# Designing a nanobody against a Bacteroidia endonuclease domain-containing protein

The starting design is a nanobody with this sequence: QVQLVESGGGLVQVGGSLRLSCVVSGSTLEYYRIGWYRQAPGKRREMVADILSKGRANYAGSVKGRFTISRDNAKKTSYLQMNNVKPEDTGVYYCRLDAYQTYWGQGTQVTVSS

Its target is an endonuclease domain-containing protein from Bacteroidia, or possibly one domain of it: MKYSEIKARASELRKNQTPSEKLLWQNLRKHKLIGKKFLRQHPIVYESRGNEHFFFVPDFYCAQVKLAVELDGKIHEKTIERDTHRDSILNSMGIRIVRINNEELMDMDSVLKRIELALKQ

A model of the two together, with the target as the first chain:
Amino acid sequence: MKYSEIKARASELRKNQTPSEKLLWQNLRKHKLIGKKFLRQHPIVYESRGNEHFFFVPDFYCAQVKLAVELDGKIHEKTIERDTHRDSILNSMGIRIVRINNEELMDMDSVLKRIELALKQ
Amino acid sequence: QVQLVESGGGLVQVGGSLRLSCVVSGSTLEYYRIGWYRQAPGKRREMVADILSKGRANYAGSVKGRFTISRDNAKKTSYLQMNNVKPEDTGVYYCRLDAYQTYWGQGTQVTVSS
């Protein structure tokens, strides 16, 4: 995917927030969690081959500590291998990914503590 | 250095029971979802069960009513109680922790024999 297409895709995702994204964002926005700035739908290119780019668009990203937060529904079997490979590359770039299932947002205090602990790593 | 170590696998007869354990070191368990996945030869890894930080459990349809997942945060351990096992339950069972990143154990083999 070309870089301009990546930027357009990220802009589209920002406009079409899910209810779960909105709920977590209300707790992360404006540096609310231990003073850290989170970006929404910030694309990260993790591999390039010529003009082709492979990119990751986390729901939230804190550049200060290179922490991505992903909101997922139930984990699908066919994504486990792809996620493991992509995560390995991102981890080599210093980027960690916290994955939160949407149903876990019913206990927001635990979710925020989990993100806080990751930020402090 | 978070590590997950599964144990309790082995040979079990059809209709029998087996209890798997996953011990977590290098992290607390308290705030995190922990789960069990399995992989049969030639198949993709599939979810068996997971248990949320507050104790709510989810199960694959194929194991509902036969398997029970639990957690003991003080012991940093998750258990998978496998009852009334079937040949299709054969595979390598993996523990997965969703902490400040995703961690997998090395797996424990379960073989159901007739």

All structures and outcomes here are model predictions, untested by experiment. Numbering is sequential along each chain, without an antibody scheme.

In the binder's CDR1 loop, Tyr31 lies against target Lys113 and Leu117, Tyr32 rests on Arg114, and Arg33 forms a salt bridge with Glu104. CDR2 faces an acidic stretch of the target: Glu103, Glu104 and Asp107. In CDR3, Tyr100 meets target Ala118 and Gln121, while framework residues Tyr37 and Trp104 contact target Ile80. Each candidate is made from, and compared with, the best design so far, called the baseline.

## L52K/N58Y

What happens when lysine and tyrosine enter CDR2?

The candidate is far inferior by the score and is dropped. In the baseline, binder Leu52 lies against target Glu103 and Glu104, and binder Asn58 hydrogen-bonds to Glu103. Lysine might seem suited to these acids, but no reliable binding arrangement emerges, and neither swap can be blamed separately.

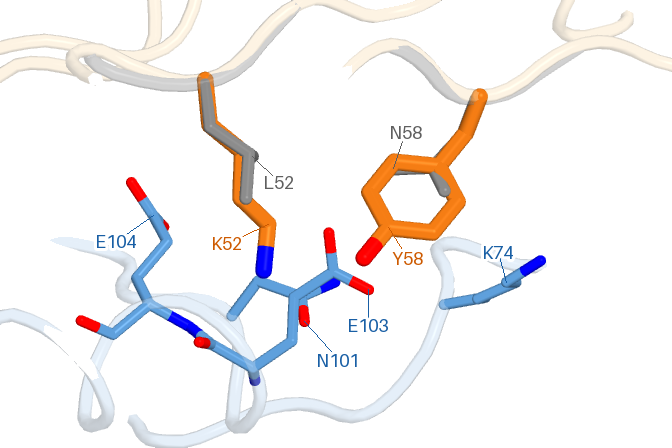
L52K/N58Y overlaid on the baseline pose near target Glu103 and Glu104, with old side chains gray, new ones orange and target residues blue. Each close-up shows one of several predicted models, with close polar atoms joined by dashes; the discussion ignores those that don't recur across predictions.

## Y100S

How does a small serine compare with tyrosine in CDR3?

The swap is expected to enhance affinity and joins the baseline. Tyr100 rests on target Ala118 and Gln121; serine keeps the Ala118 contact and hydrogen-bonds to Gln121, suggesting that the bulky ring is unnecessary here. Binder Arg33 also gains a hydrogen bond to target Asn101.

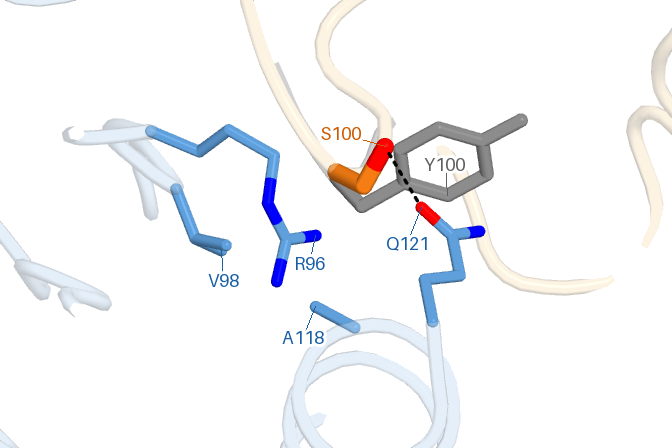
Y100S beside target Val98, Ala118 and Gln121.

## Y32D

What does an aspartate do opposite target Arg114?

This candidate is superior by the score and becomes the baseline. Charge pairing is a tempting explanation, but Asp32 only grazes the arginine that tyrosine lay against, and binder Arg33 loses its hydrogen bond to target Asn101. Removing the ring may matter more than adding the charge.

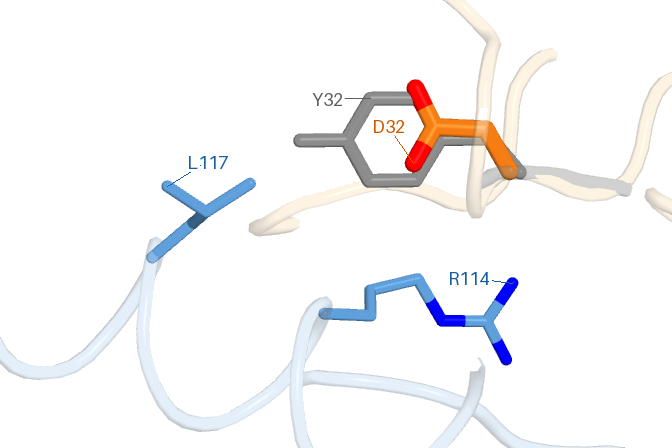
Y32D with target Arg114 and Leu117.

## Y31E

How does the neighboring tyrosine respond to replacement by an acid?

The swap is expected to reduce affinity sharply and is discarded. Binder Tyr31 contacts target Ser110, Lys113 and Leu117 and has a backbone hydrogen bond with Arg114. The glutamate variant cannot be placed with confidence. Nearby positive charges apparently do not make up for losing a broad aromatic surface.

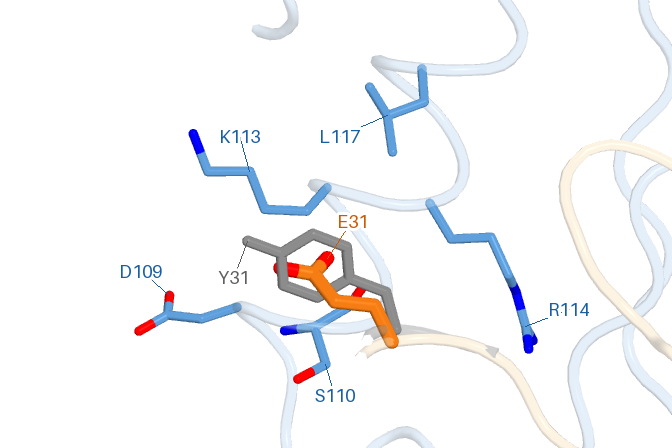
Y31E overlaid on the baseline pose among target Ser110, Lys113, Arg114 and Leu117.

## D32A/S100V

What follows when both of these polar side chains become small and nonpolar?

The pair is expected to enhance affinity, and both swaps are carried forward. Binder Val100 gives up serine's hydrogen bond to target Gln121 but touches Leu117 as well as Ala118. Binder Ala32, like aspartate, hardly reaches target Arg114. Elsewhere, binder Arg44 loses its packing with target Glu81, and binder Thr102 its hydrogen bond to target Arg99. Valine's hydrophobic contact plausibly explains the gain, although the swaps are not tested separately.

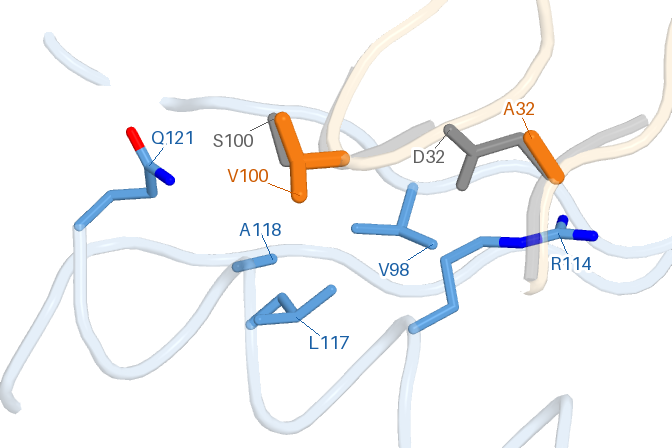
D32A/S100V with target Arg114, Leu117, Ala118 and Gln121.

## Y31F

Does the hydroxyl of binder Tyr31 matter?

Predicted affinity is about the same without it, so the baseline stays. Phenylalanine keeps the contacts with target Ser110, Lys113, Arg114 and Leu117, including the backbone hydrogen bond. Taken with the glutamate result, this points to the ring as the useful part.

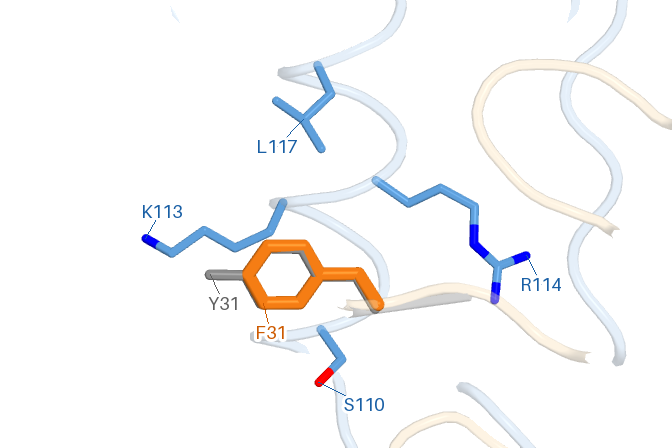
Y31F among target Ser110, Lys113, Arg114 and Leu117.

## A32T

What does threonine change at binder position 32?

The candidate is roughly level by the score, and alanine is retained. Both residues merely brush target Arg114, so the added hydroxyl and methyl groups seem to have little to do. The salt bridge from binder Arg33 to target Glu104 disappears without an evident penalty.

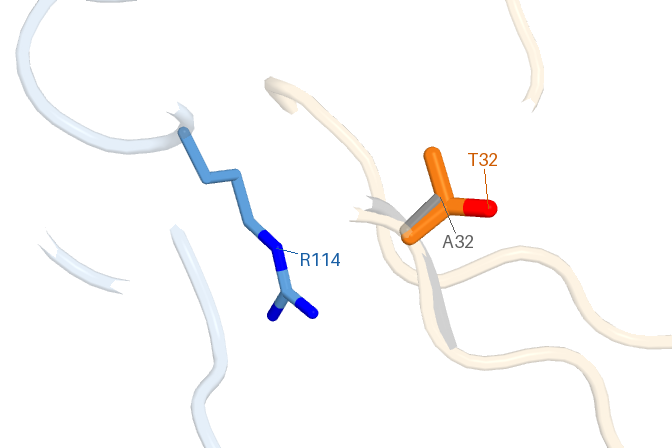
A32T beside target Arg114.

## N58L

What comes of trading a CDR2 amide for a similarly sized hydrocarbon?

Little change in affinity is expected, and the swap is not kept. Binder Asn58 hydrogen-bonds to target Glu103, whereas leucine simply rests against it. Packing may compensate for the lost bond, or that bond may contribute little.

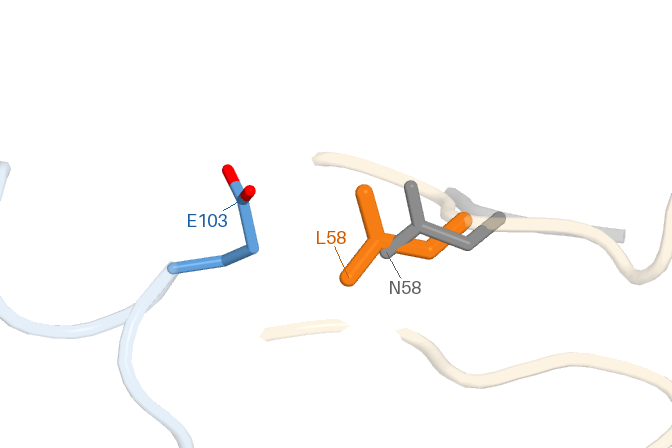
N58L beside target Glu103.

## R96M/Q101V

How does CDR3 fare with methionine and valine at these positions?

It is inferior by the score, leaving the baseline in place. Binder Arg96 sits near the like-charged target Arg99; methionine removes that apparent repulsion but finds no stable contact. Binder Val101 touches the target's own Arg96, as glutamine does. These contacts do not explain the decline.

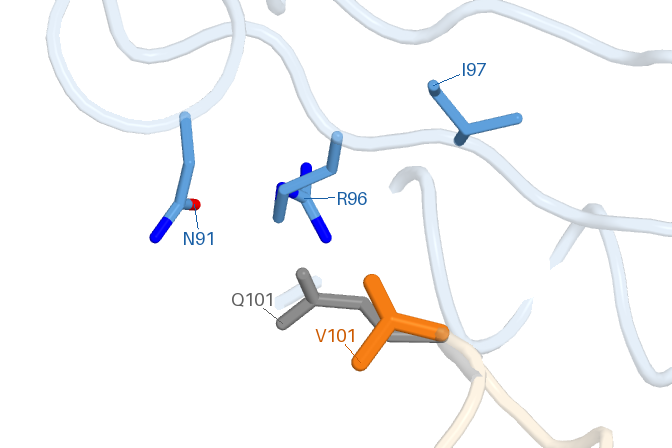
The Q101V swap with target Asn91, Arg96 and Ile97.

## Y31R/R33H

What if CDR1 carries arginine at position 31 and histidine at 33?

These swaps are expected to reduce affinity greatly, and neither is adopted. No dependable complex is predicted. The binder gives up both the ring lying against target Lys113 and Leu117 and the arginine paired with target Glu104. Histidine is shorter and mostly neutral, and the new arginine may be repelled by target Lys113 and Arg114, so either swap could be responsible.

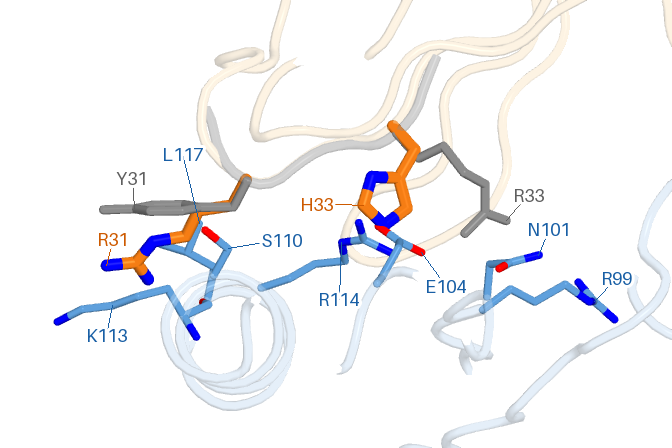
Y31R/R33H overlaid on the baseline pose near target Glu104, Lys113, Arg114 and Leu117.

## A32N/S53G

What results from asparagine in CDR1 together with glycine in CDR2?

The candidate is inferior by the score and is set aside. Binder Asn32 gains a hydrogen bond to target Arg114, while position 53 remains on the fringe and binder Arg33 pairs with target Asp72. However, binder Tyr31 loses its packing against target Arg114 and Leu117, and binder Lys54 its salt bridge to target Asp107. The loops may shift at a cost that outweighs the new bonds.

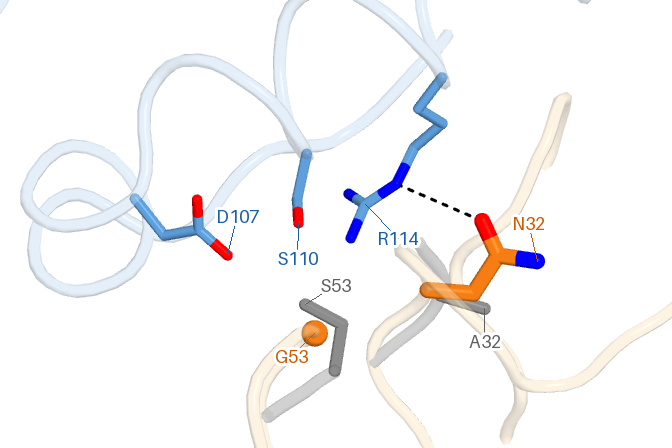
A32N/S53G with target Asp107, Ser110 and Arg114.

## V100M

How does a longer nonpolar side chain do at binder position 100?

It is about even with valine by the score, so valine stays. Methionine preserves the contacts with target Leu117 and Ala118 and also reaches Gln121. Covering the nonpolar pair may supply most of what this site offers.

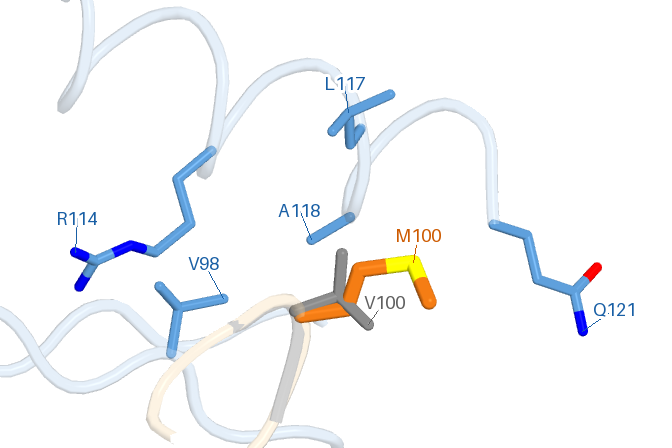
V100M with target Leu117, Ala118 and Gln121.

## L52I

Does moving the side-chain branch at binder position 52 make a difference?

Expected affinity is essentially unchanged, and leucine remains. Isoleucine lies against the same target residues, Glu103 and Glu104. Binder Lys54 and Arg56 lose their salt bridges, while framework Tyr37 and Arg44 pick up contacts with target Ile75 and Glu77, respectively. These changes may offset each other.

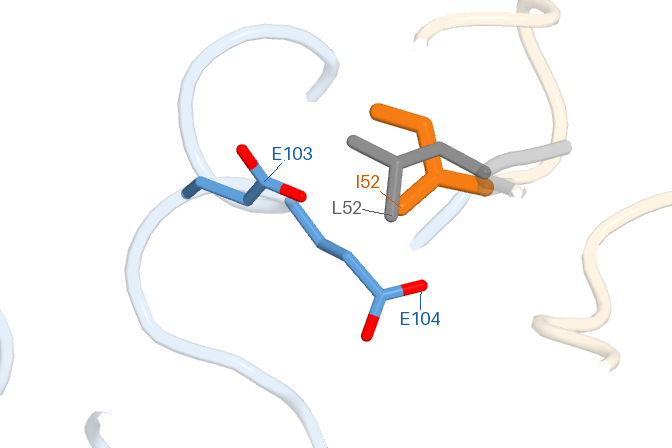
L52I beside target Glu103 and Glu104.

## R33F/D98E

What is the effect of an aromatic ring at binder position 33 and a longer acid at 98?

The combination is expected to reduce affinity and is not retained. Phenylalanine still touches target Asn101 and Glu104 but cannot form arginine's salt bridge. Binder Glu98 engages target Arg99 and makes a backbone hydrogen bond with Arg114, both of which aspartate only skims. Binder Gln101 also loses contact with target Arg96. Losing the positive charge may hurt, but the same bridge vanishes harmlessly with A32T, so it is unlikely to be the whole explanation.

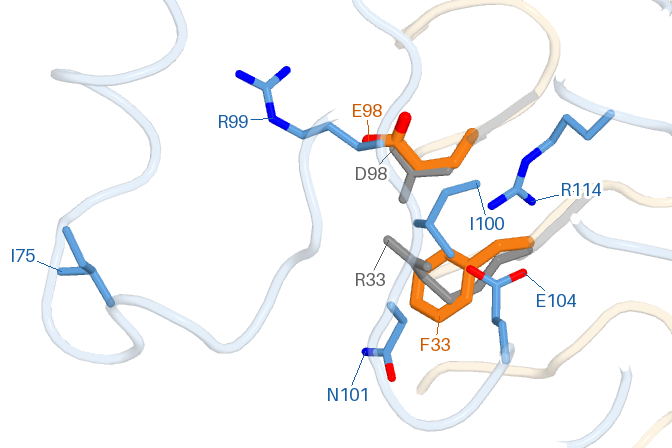
R33F/D98E with target Arg99, Asn101, Glu104 and Arg114.

## A99N/T102F

What happens when two small CDR3 residues grow larger?

By the score the candidate is far inferior, and the baseline stands. Binder Ala99 lightly touches target Val98 and Arg114, and binder Thr102 just reaches target Ile97 and Arg99. The larger residues may crowd the interface or reshape the loop, but without a trustworthy model of the complex this remains a guess.

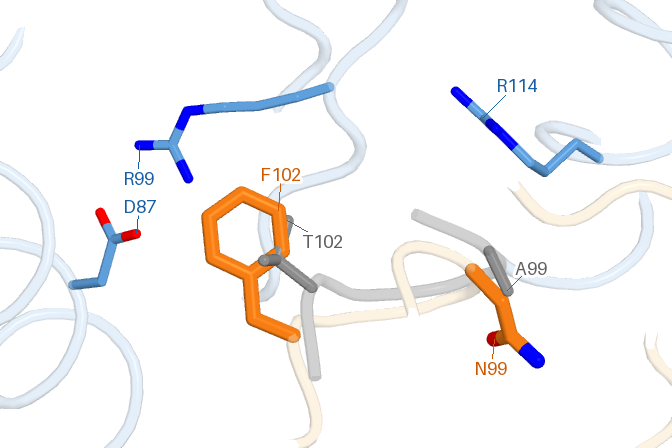
A99N/T102F overlaid on the baseline pose near target Asp87, Arg99 and Arg114.

## K54R/R96P

How does the binder respond to arginine in CDR2 combined with proline in CDR3?

The pair is expected to reduce affinity severely and is rejected. Binder Lys54 pairs with target Asp107, and binder Arg96 lies near target Arg99; the variant has no convincing placement. Arginine preserves lysine's charge, so the backbone-constraining proline is the likelier cause, though neither swap is isolated.

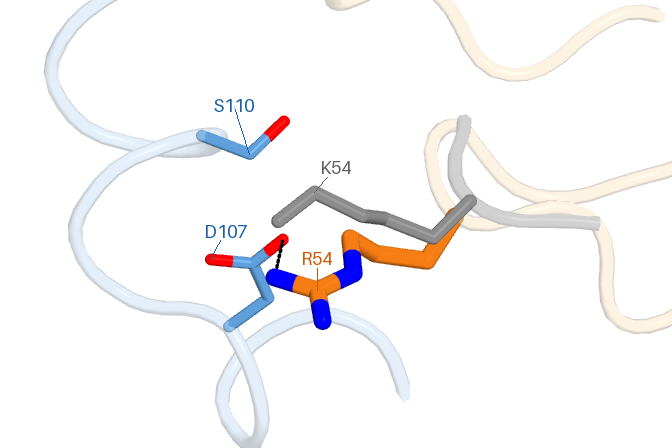
The K54R swap overlaid on the baseline pose near target Asp107 and Ser110.

## The resulting design and what the target favors

The best design comes from the D32A/S100V candidate. It differs from the start by Y32A/Y100V, is far superior to it by the score, and has a confidently predicted interface.

Its sequence is: QVQLVESGGGLVQVGGSLRLSCVVSGSTLEYARIGWYRQAPGKRREMVADILSKGRANYAGSVKGRFTISRDNAKKTSYLQMNNVKPEDTGVYYCRLDAVQTYWGQGTQVTVSS

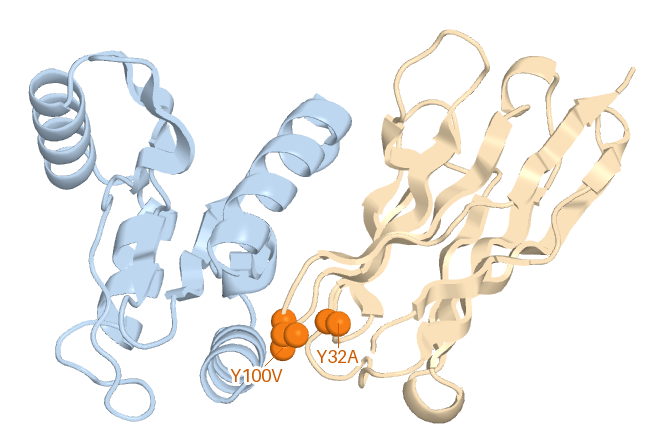
The whole final complex, with the target pale blue, the binder pale orange and the Y32A/Y100V side chains as orange spheres.

Along the target helix bearing Lys113, Arg114, Leu117 and Ala118, the predictions favor nonpolar contact. That means tyrosine or phenylalanine at binder position 31, a small residue such as alanine or threonine at 32, and valine or methionine at 100.

Against target Glu103, Glu104 and Asp107, the favored design keeps binder Arg56, Arg33 and Lys54 as their respective partners, although no single salt bridge is shown to be essential. Binder position 52 accepts leucine or isoleucine, and 58 accepts asparagine or leucine. Framework Tyr37 and Trp104 cover target Ile80, but alternatives there are untested.

The predictions disfavor glutamate at binder position 31. With less certainty, because the swaps come in pairs, they also argue against positive charge at 31 or 52, replacing binder Arg33 or Arg96, and enlarging positions 99 and 102 together.